Student: The target is a NUDIX domain-containing protein from a Caldilineaceae bacterium: MNEPEMTTWDGKTVSRTEPHGASIIVYRQNDKVIELLILHRAHADEPNGDWAWTPPSGARYPGEEPADCARRELWEETGLRLDIRYIPRAVQSWYLYAAQAAPHDEIVLDGEHDQYAWAPVAEAVRRCRPAPVSDGIQTVVDALGL

The starting antibody Fv, numbered sequentially along its heavy (HC) and light (LC) chains, is: VH: DVQLQESGPSLVKPSQTLSLTCSVTGDSHKVRVLSWIRKFPGNRLEYMGYVAYSGTTNYNPSLKSRISITRDTSKNQYYLDLNSVTTEDTATYYCANGRLAYWGQGTLVTVSA VL: DIVLTQSPATLSVTPGNSVSLSCRASQSVDIFLHWYQQKSHESPRLLIKYRSIRESGIPSRFSGSGSGTDFTLSINSVETEDFGMYFCQQSYSNNWTFGGGTKLEIK

In silico complex, binder last:
Amino acid sequence: MNEPEMTTWDGKTVSRTEPHGASIIVYRQNDKVIELLILHRAHADEPNGDWAWTPPSGARYPGEEPADCARRELWEETGLRLDIRYIPRAVQSWYLYAAQAAPHDEIVLDGEHDQYAWAPVAEAVRRCRPAPVSDGIQTVVDALGL
Amino acid sequence: DVQLQESGPSLVKPSQTLSLTCSVTGDSHKVRVLSWIRKFPGNRLEYMGYVAYSGTTNYNPSLKSRISITRDTSKNQYYLDLNSVTTEDTATYYCANGRLAYWGQGTLVTVSA
Amino acid sequence: DIVLTQSPATLSVTPGNSVSLSCRASQSVDIFLHWYQQKSHESPRLLIKYRSIRESGIPSRFSGSGSGTDFTLSINSVETEDFGMYFCQQSYSNNWTFGGGTKLEIK
Repeated sequence: MNEPEMTTWDGKTVSRTEPHGASIIVYRQNDKVIELLILHRAHADEPNGDWAWTPPSGARYPGEEPADCARRELWEETGLRLDIRYIPRAVQSWYLYAAQAAPHDEIVLDGEHDQYAWAPVAEAVRRCRPAPVSDGIQTVVDALGL
Repeated sequence: DVQLQESGPSLVKPSQTLSLTCSVTGDSHKVRVLSWIRKFPGNRLEYMGYVAYSGTTNYNPSLKSRISITRDTSKNQYYLDLNSVTTEDTATYYCANGRLAYWGQGTLVTVSA
Repeated sequence: DIVLTQSPATLSVTPGNSVSLSCRASQSVDIFLHWYQQKSHESPRLLIKYRSIRESGIPSRFSGSGSGTDFTLSINSVETEDFGMYFCQQSYSNNWTFGGGTKLEIK
């Protein structure tokens, strides 16, 4: 979910209090390689530009607990229901969570995404732009020693 | 806007296959998962299953031996086949998206000799 | 399967009064509990999603609350257009289930 969207033109109300949303860094161990789940937005301005590839993420509804937001967005965007772990950081406007998937977990995309990839950590950091997105990924990777 | 519309026969004989079509119009790209739900006489709702755009299916275990949900993405149509029906399969059949936020109008199917 | 038990089966109310409808799950469904309204000759209408989030376009007199296994749909100041059936539904397990419904009728 793009960071600056607080209210959509179609009437979706989003929280004005922090955090405004959450990202869920989903990882799996495929043999000896850690892979991260990244999603491609169906209507990205540039196919591989800023905000085109992100981890599962989305805005918080007013009054929604941040962890509930993370679980809801994860399920809505990927079909996954996983245990999530909060990853604290200084930035309070957007919360980060981590979740471990099994190698066989199947991804069922929502209508706002048209592709997904399981990418090695370095590739995920490189493909997910701008810096706030890739910094979030790196924060979780560092916290978990991935 | 997404619109869903069920179509198919209103009367099916026992032991035959019930076959229904769900047509998706409007913003059809927003439907990545298509679900089938039925409502029995007496107001009981039953989730039957879904098919995702990828072709992945998920079926209610009680129907798994008799149900098939498929799609034709070029036509924006989704299909329900329920084999070996009995009078207990008489219900109003609905298609809906994966979050069950958009529903068709429903079609009543009666299973009778 | 996760069983959702709704009570009461029928609730008679005079318009203007407030009501609460109960849905109890046989095991925790976390936040994955949703509420639908179905009026005669209409399709189900999503009212509340994820326990407490009102679907767009739903009047503010509808609200949801609860935790884990015990959920409530509240209708503040019932209006005549609110009469009909109300169903809860869980999406926590891969086999989604509905409650048996509560009929809201005019007293």

Tutor: Every structure and outcome here is predicted, not measured.

Student: The first mutant changes HC arginine 99 to serine, LC aspartate 30 to valine and LC isoleucine 53 to leucine. On the target, the arginine salt-bridges Glu76 and Asp110, the aspartate pairs with Arg71, and the isoleucine touches Tyr61 and Glu64. Does this improve or spoil binding?

Tutor: It spoils predicted binding badly. No reliable pose emerges, plausibly because those salt bridges are removed.

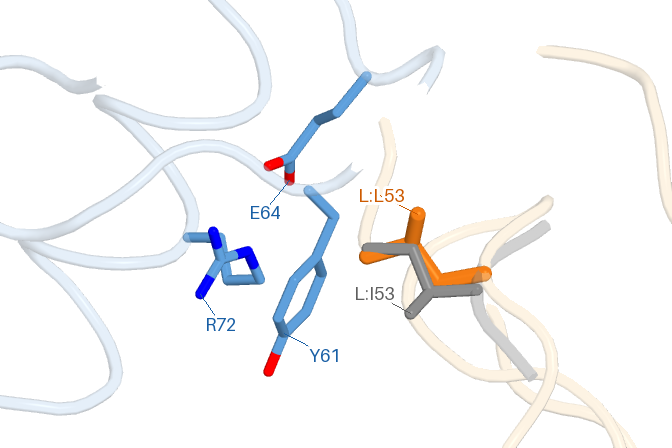
LC isoleucine 53 to leucine (old side chain gray, new orange) near target Tyr61, Glu64 and Arg72 (blue). Here and below, any dashes link polar atoms that lie close in one sampled model; only those that persist from model to model count as bonds in the text.

Student: HC Tyr50 grazes target Val108, LC Arg51 pairs with target Asp68, and LC Ser52 has no steady partner. Does changing tyrosine 50 to phenylalanine, arginine 51 to lysine and serine 52 to lysine sacrifice strength?

Tutor: No, predicted strength improves, making this the best design so far. HC Phe50 makes no lasting contact, LC Lys51 keeps the salt bridge, LC Lys52 hydrogen-bonds to target Gly63's backbone, and LC Ile31 gains target Arg71. The added contacts may help, though no change is isolated.

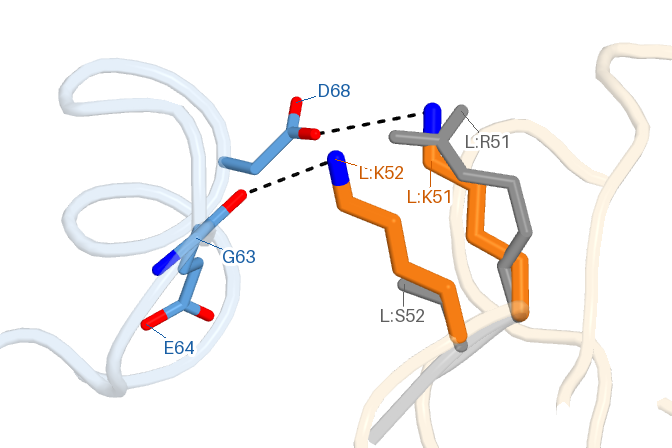
LC arginine 51 and serine 52 to lysine, near target Gly63, Glu64 and Asp68.

Student: LC Tyr50 lies against target Arg72 and Glu76, hydrogen-bonding to the latter. Suppose we change tyrosine 50 to histidine. What happens?

Tutor: Binding is predicted to weaken. Histidine keeps the hydrogen bond but trades packing on target Glu76 for Trp75, so its smaller ring may fit less well.

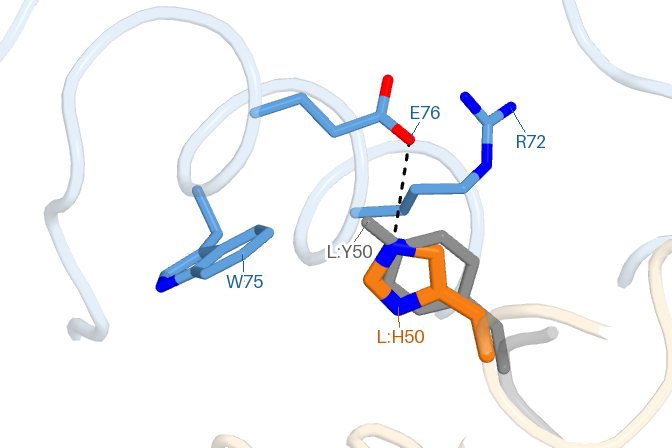
LC tyrosine 50 to histidine, near target Arg72, Trp75 and Glu76.

Student: LC Ile31 rests on target Asp68, Arg71 and Arg72. With isoleucine 31 to arginine, is the complex more or less stable?

Tutor: Far less stable in the prediction, with no convincing pose. The two target arginines probably repel another positive charge.

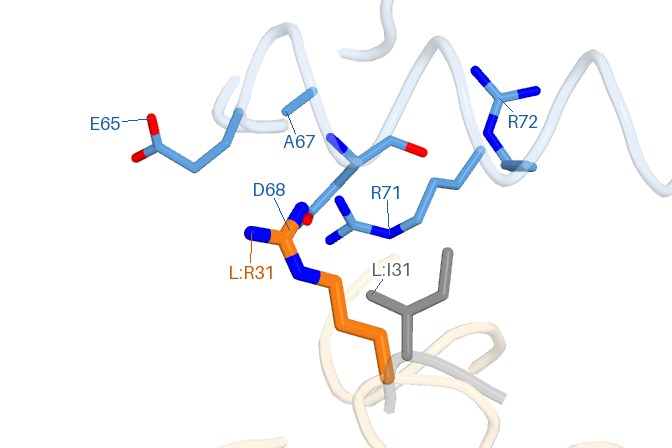
LC isoleucine 31 to arginine, overlaid on the earlier pose near target Asp68, Arg71 and Arg72.

Student: Would HC arginine 99 to tyrosine, replacing the partner of target Glu76 and Asp110, hurt the grip?

Tutor: Yes, modelled binding weakens. Tyrosine contacts target Trp75 and Glu76 and bonds to the latter's backbone, which apparently cannot replace two salt bridges.

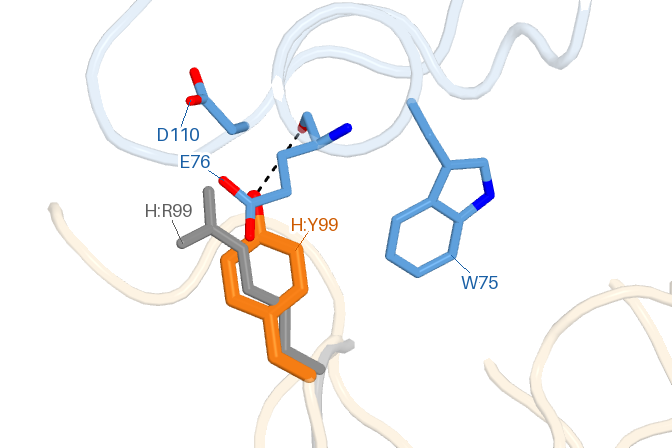
HC arginine 99 to tyrosine, near target Trp75, Glu76 and Asp110.

Student: Take HC arginine 99 to lysine, LC isoleucine 31 to leucine and LC tyrosine 50 to lysine. All three originals touch the target helix spanning Asp68 to Glu76. Is binding improved or spoiled?

Tutor: It is predicted to suffer greatly, with no dependable pose. Shape may matter beyond charge and greasiness, though losing the tyrosine could explain it alone.

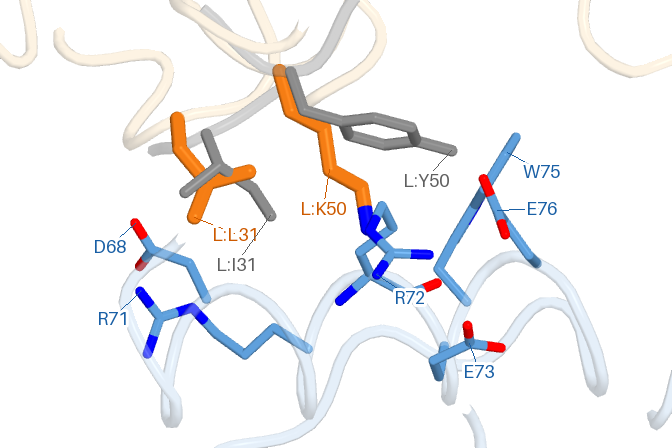
LC tyrosine 50 to lysine and isoleucine 31 to leucine, overlaid on the earlier pose near target Asp68, Arg72 and Glu76.

Student: LC Phe32 touches target Trp75 and Arg81, LC Tyr50 touches Arg72 and Glu76, and LC Tyr92's backbone bonds to Arg81. Does phenylalanine 32 to arginine, with tyrosine 50 to glutamine and tyrosine 92 to phenylalanine, sacrifice strength?

Tutor: Yes, predicted strength falls sharply, and the pose is unresolved. Losing two rings and adding positive charge near target Arg81 are plausible causes.

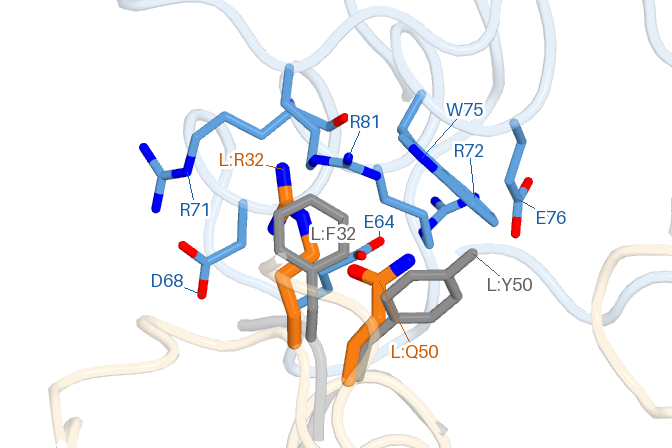
LC phenylalanine 32 to arginine and tyrosine 50 to glutamine, overlaid on the earlier pose near target Trp75, Glu76 and Arg81.

Student: HC Lys30 only brushes target Gly111. Suppose we change lysine 30 to arginine?

Tutor: Expect little difference in binding, so lysine stays. Arginine finds no steady partner, suggesting a peripheral position.

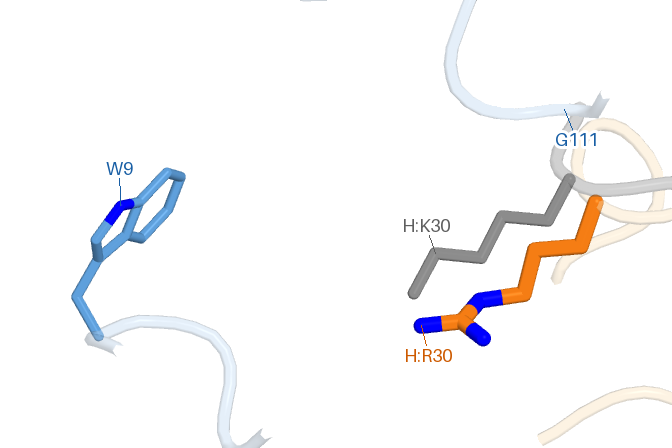
HC lysine 30 to arginine, near target Trp9 and Gly111.

Student: LC Lys49 hydrogen-bonds to target Tyr61, and the LC Ser91 and Tyr92 backbones to target Arg81. With lysine 49 to aspartate, serine 91 to tyrosine and tyrosine 92 to glycine, is the complex more or less stable?

Tutor: Much less stable, as modelled. Both backbone bonds survive and LC Tyr91 touches target Trp75, but LC Asp49 loses Tyr61 and HC Arg99 loses both salt bridges. The disturbance seems to spread across the interface.

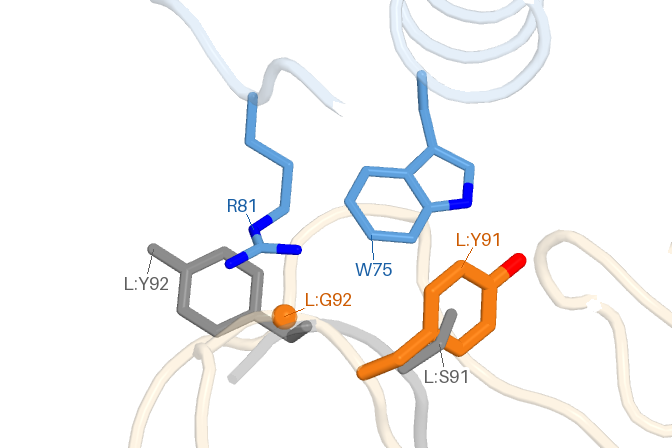
LC serine 91 to tyrosine and tyrosine 92 to glycine, near target Trp75 and Arg81.

Student: Would LC aspartate 30 to glutamate, phenylalanine 32 to leucine and tyrosine 50 to histidine hurt the grip? The originals cover target Arg71, Arg72, Trp75, Glu76 and Arg81.

Tutor: Yes, predicted binding is far weaker. The binder adopts another pose, near target Tyr27, Arg85 and Leu146, perhaps because smaller side chains at LC 32 and 50 hold the helix poorly.

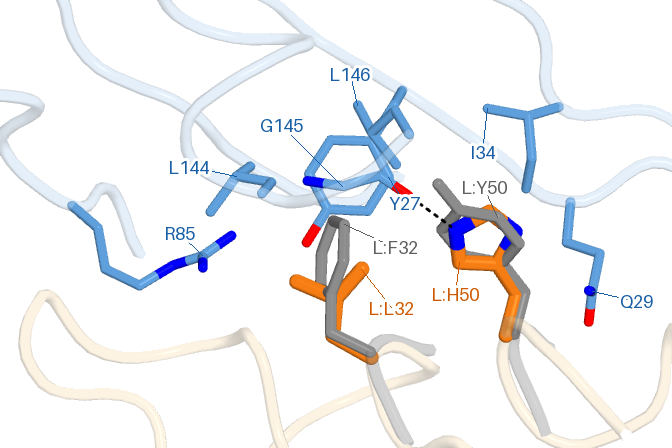
LC tyrosine 50 to histidine and phenylalanine 32 to leucine, with the old binder overlaid on the new pose near target Tyr27 and Leu146.

Student: LC Trp96 leans on target Trp75. Could you tell me whether tryptophan 96 to tyrosine improves or spoils binding?

Tutor: It improves predicted binding and joins the best design so far. Tyrosine hardly reaches Trp75, so the contacts don't explain the gain.

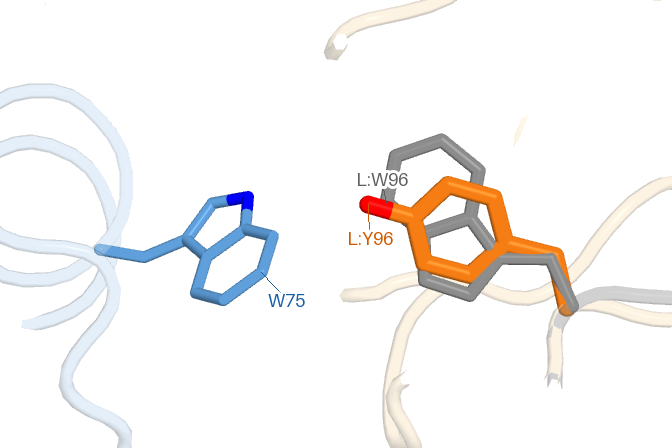
LC tryptophan 96 to tyrosine, beside target Trp75.

Student: HC Arg32 touches target Leu109 through Gly111, LC Ile31 the helix, and LC Tyr92 target Arg81. Does arginine 32 to asparagine, with isoleucine 31 to glutamine and tyrosine 92 to valine, sacrifice strength?

Tutor: Yes, the computed loss is large. HC Asn32 retains only target Gly111, LC Gln31 only Asp68, and LC Val92 loses the backbone bond. HC Arg99 also releases target Asp110, so several losses probably add up.

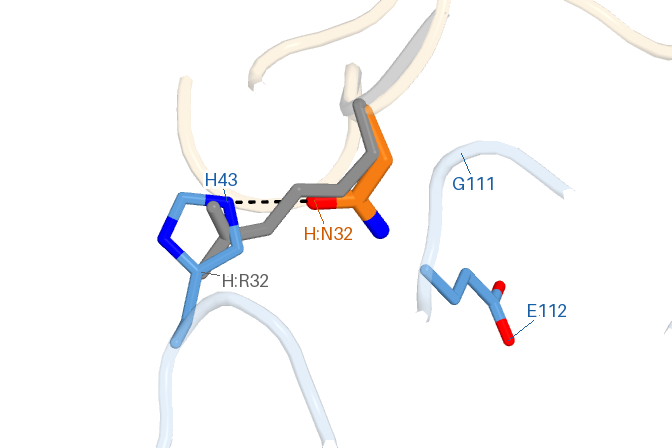
HC arginine 32 to asparagine, with the old binder overlaid on the new pose near target His43, Gly111 and Glu112.

Student: HC His29 skims target His43 and Gly111, while HC Val31 and Gly98 lack steady contacts. Suppose we change histidine 29 to tyrosine, valine 31 to alanine and glycine 98 to arginine?

Tutor: Binding is expected to improve, and all three carry forward. HC Tyr29 rests on target Gly111, while HC Arg98 meets target Trp75 and bonds to Glu76's backbone. HC Ala31 stays unengaged. The gains may outweigh HC Arg32's lost packing against target Asp110 and Gly111.

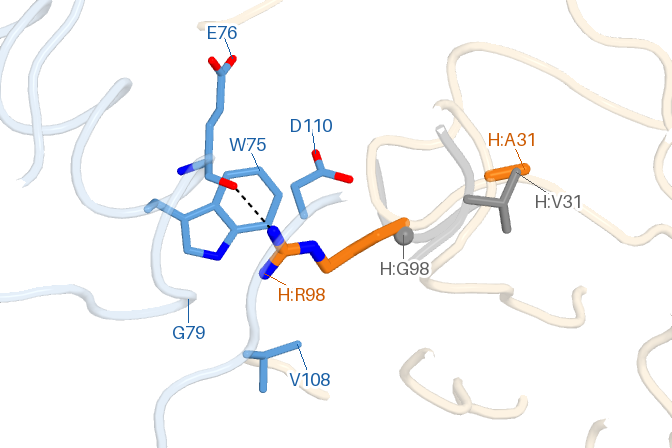
HC glycine 98 to arginine and valine 31 to alanine, near target Trp75, Glu76 and Asp110.

Student: LC Tyr50 contacts target Arg72, Trp75 and Glu76, LC Ser91 contacts Trp75 and Arg81, and LC Ser93 grazes Arg81. With tyrosine 50 to arginine, serine 91 to isoleucine and serine 93 to proline, is the complex more or less stable?

Tutor: Far less stable by prediction, without a trustworthy pose. Repulsion from target Arg72 or a distorted binder loop could be responsible.

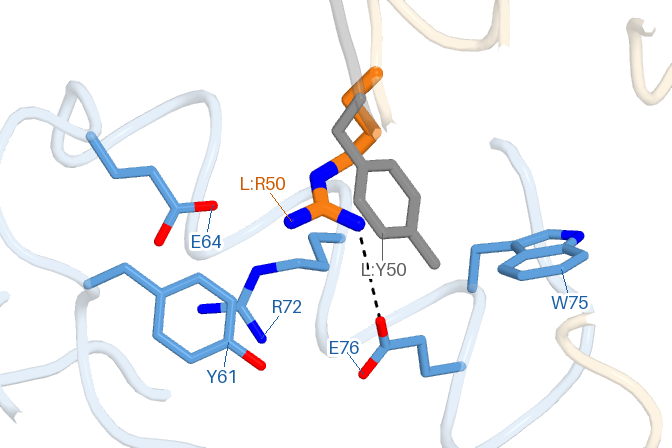
LC tyrosine 50 to arginine, near target Arg72, Trp75 and Glu76.

Student: Would LC aspartate 30 to tyrosine, isoleucine 53 to valine and serine 91 to tryptophan hurt the grip? On the target, the aspartate holds Arg71, the isoleucine Tyr61 and Glu64, and the serine Trp75 and Arg81.

Tutor: Yes, modelled binding weakens greatly. LC Trp91 keeps serine's contacts, but those with target Arg71 and Glu64 disappear. LC Phe32 also leaves target Arg81, possibly through crowding.

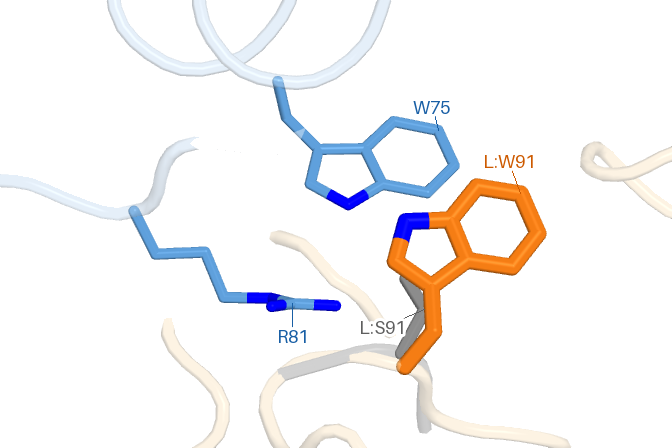
LC serine 91 to tryptophan, near target Trp75 and Arg81.

Student: HC Arg32 now just brushes target Gly111, HC Arg98 contacts Trp75 and Glu76, and LC Asp30 pairs with Arg71. Does arginine 32 to phenylalanine, with arginine 98 to threonine and aspartate 30 to serine, improve or spoil binding?

Tutor: Seemingly neither in the prediction, so these are not kept. HC Phe32 covers target Leu109 through Gly111, and HC Thr98 still touches Trp75. The new packing may offset the lost bonds to target Glu76 and Arg71.

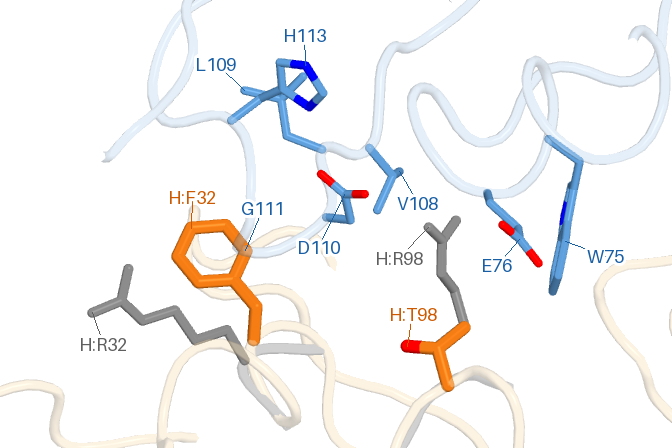
HC arginine 98 to threonine and arginine 32 to phenylalanine, near target Trp75, Glu76 and Leu109 through Gly111.

Student: Which design is best overall?

Tutor: The one carrying HC Tyr29, Ala31, Phe50 and Arg98 with LC Lys51, Lys52 and Tyr96. It has a confidently modelled interface and far better predicted binding than the start: VH: DVQLQESGPSLVKPSQTLSLTCSVTGDSYKARVLSWIRKFPGNRLEYMGFVAYSGTTNYNPSLKSRISITRDTSKNQYYLDLNSVTTEDTATYYCANRRLAYWGQGTLVTVSA VL: DIVLTQSPATLSVTPGNSVSLSCRASQSVDIFLHWYQQKSHESPRLLIKYKKIRESGIPSRFSGSGSGTDFTLSINSVETEDFGMYFCQQSYSNNYTFGGGTKLEIK

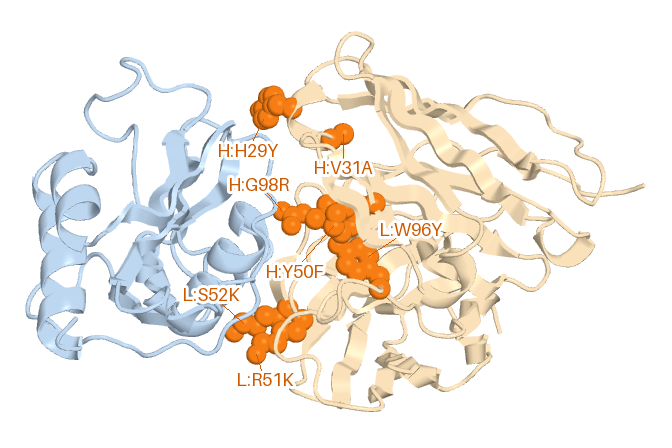
The final complex, target pale blue and binder pale orange, with changed side chains as orange spheres.

Student: What does this target want from a binder?

Tutor: The predictions favor close packing on its Asp68 to Glu76 helix, using isoleucine at LC 31 and aromatic rings at LC 32 and 50, with tyrosine preferred at 50. They also favor complementary charges: HC Arg99 for target Glu76 and Asp110, and a positive LC 51 for Asp68. LC Lys49 and Ile53 hold target Tyr61, while the LC 91 and 92 backbones hold Arg81.

Tyrosine is favored over tryptophan at LC 96, whereas LC Lys52 and HC Arg98 have support only in combination with other changes. LC Asp30's salt bridge appears replaceable given compensation. Avoid arginine at LC 31, histidine at LC 50 and removing the charge at HC 99, and be wary of bulk at LC 91.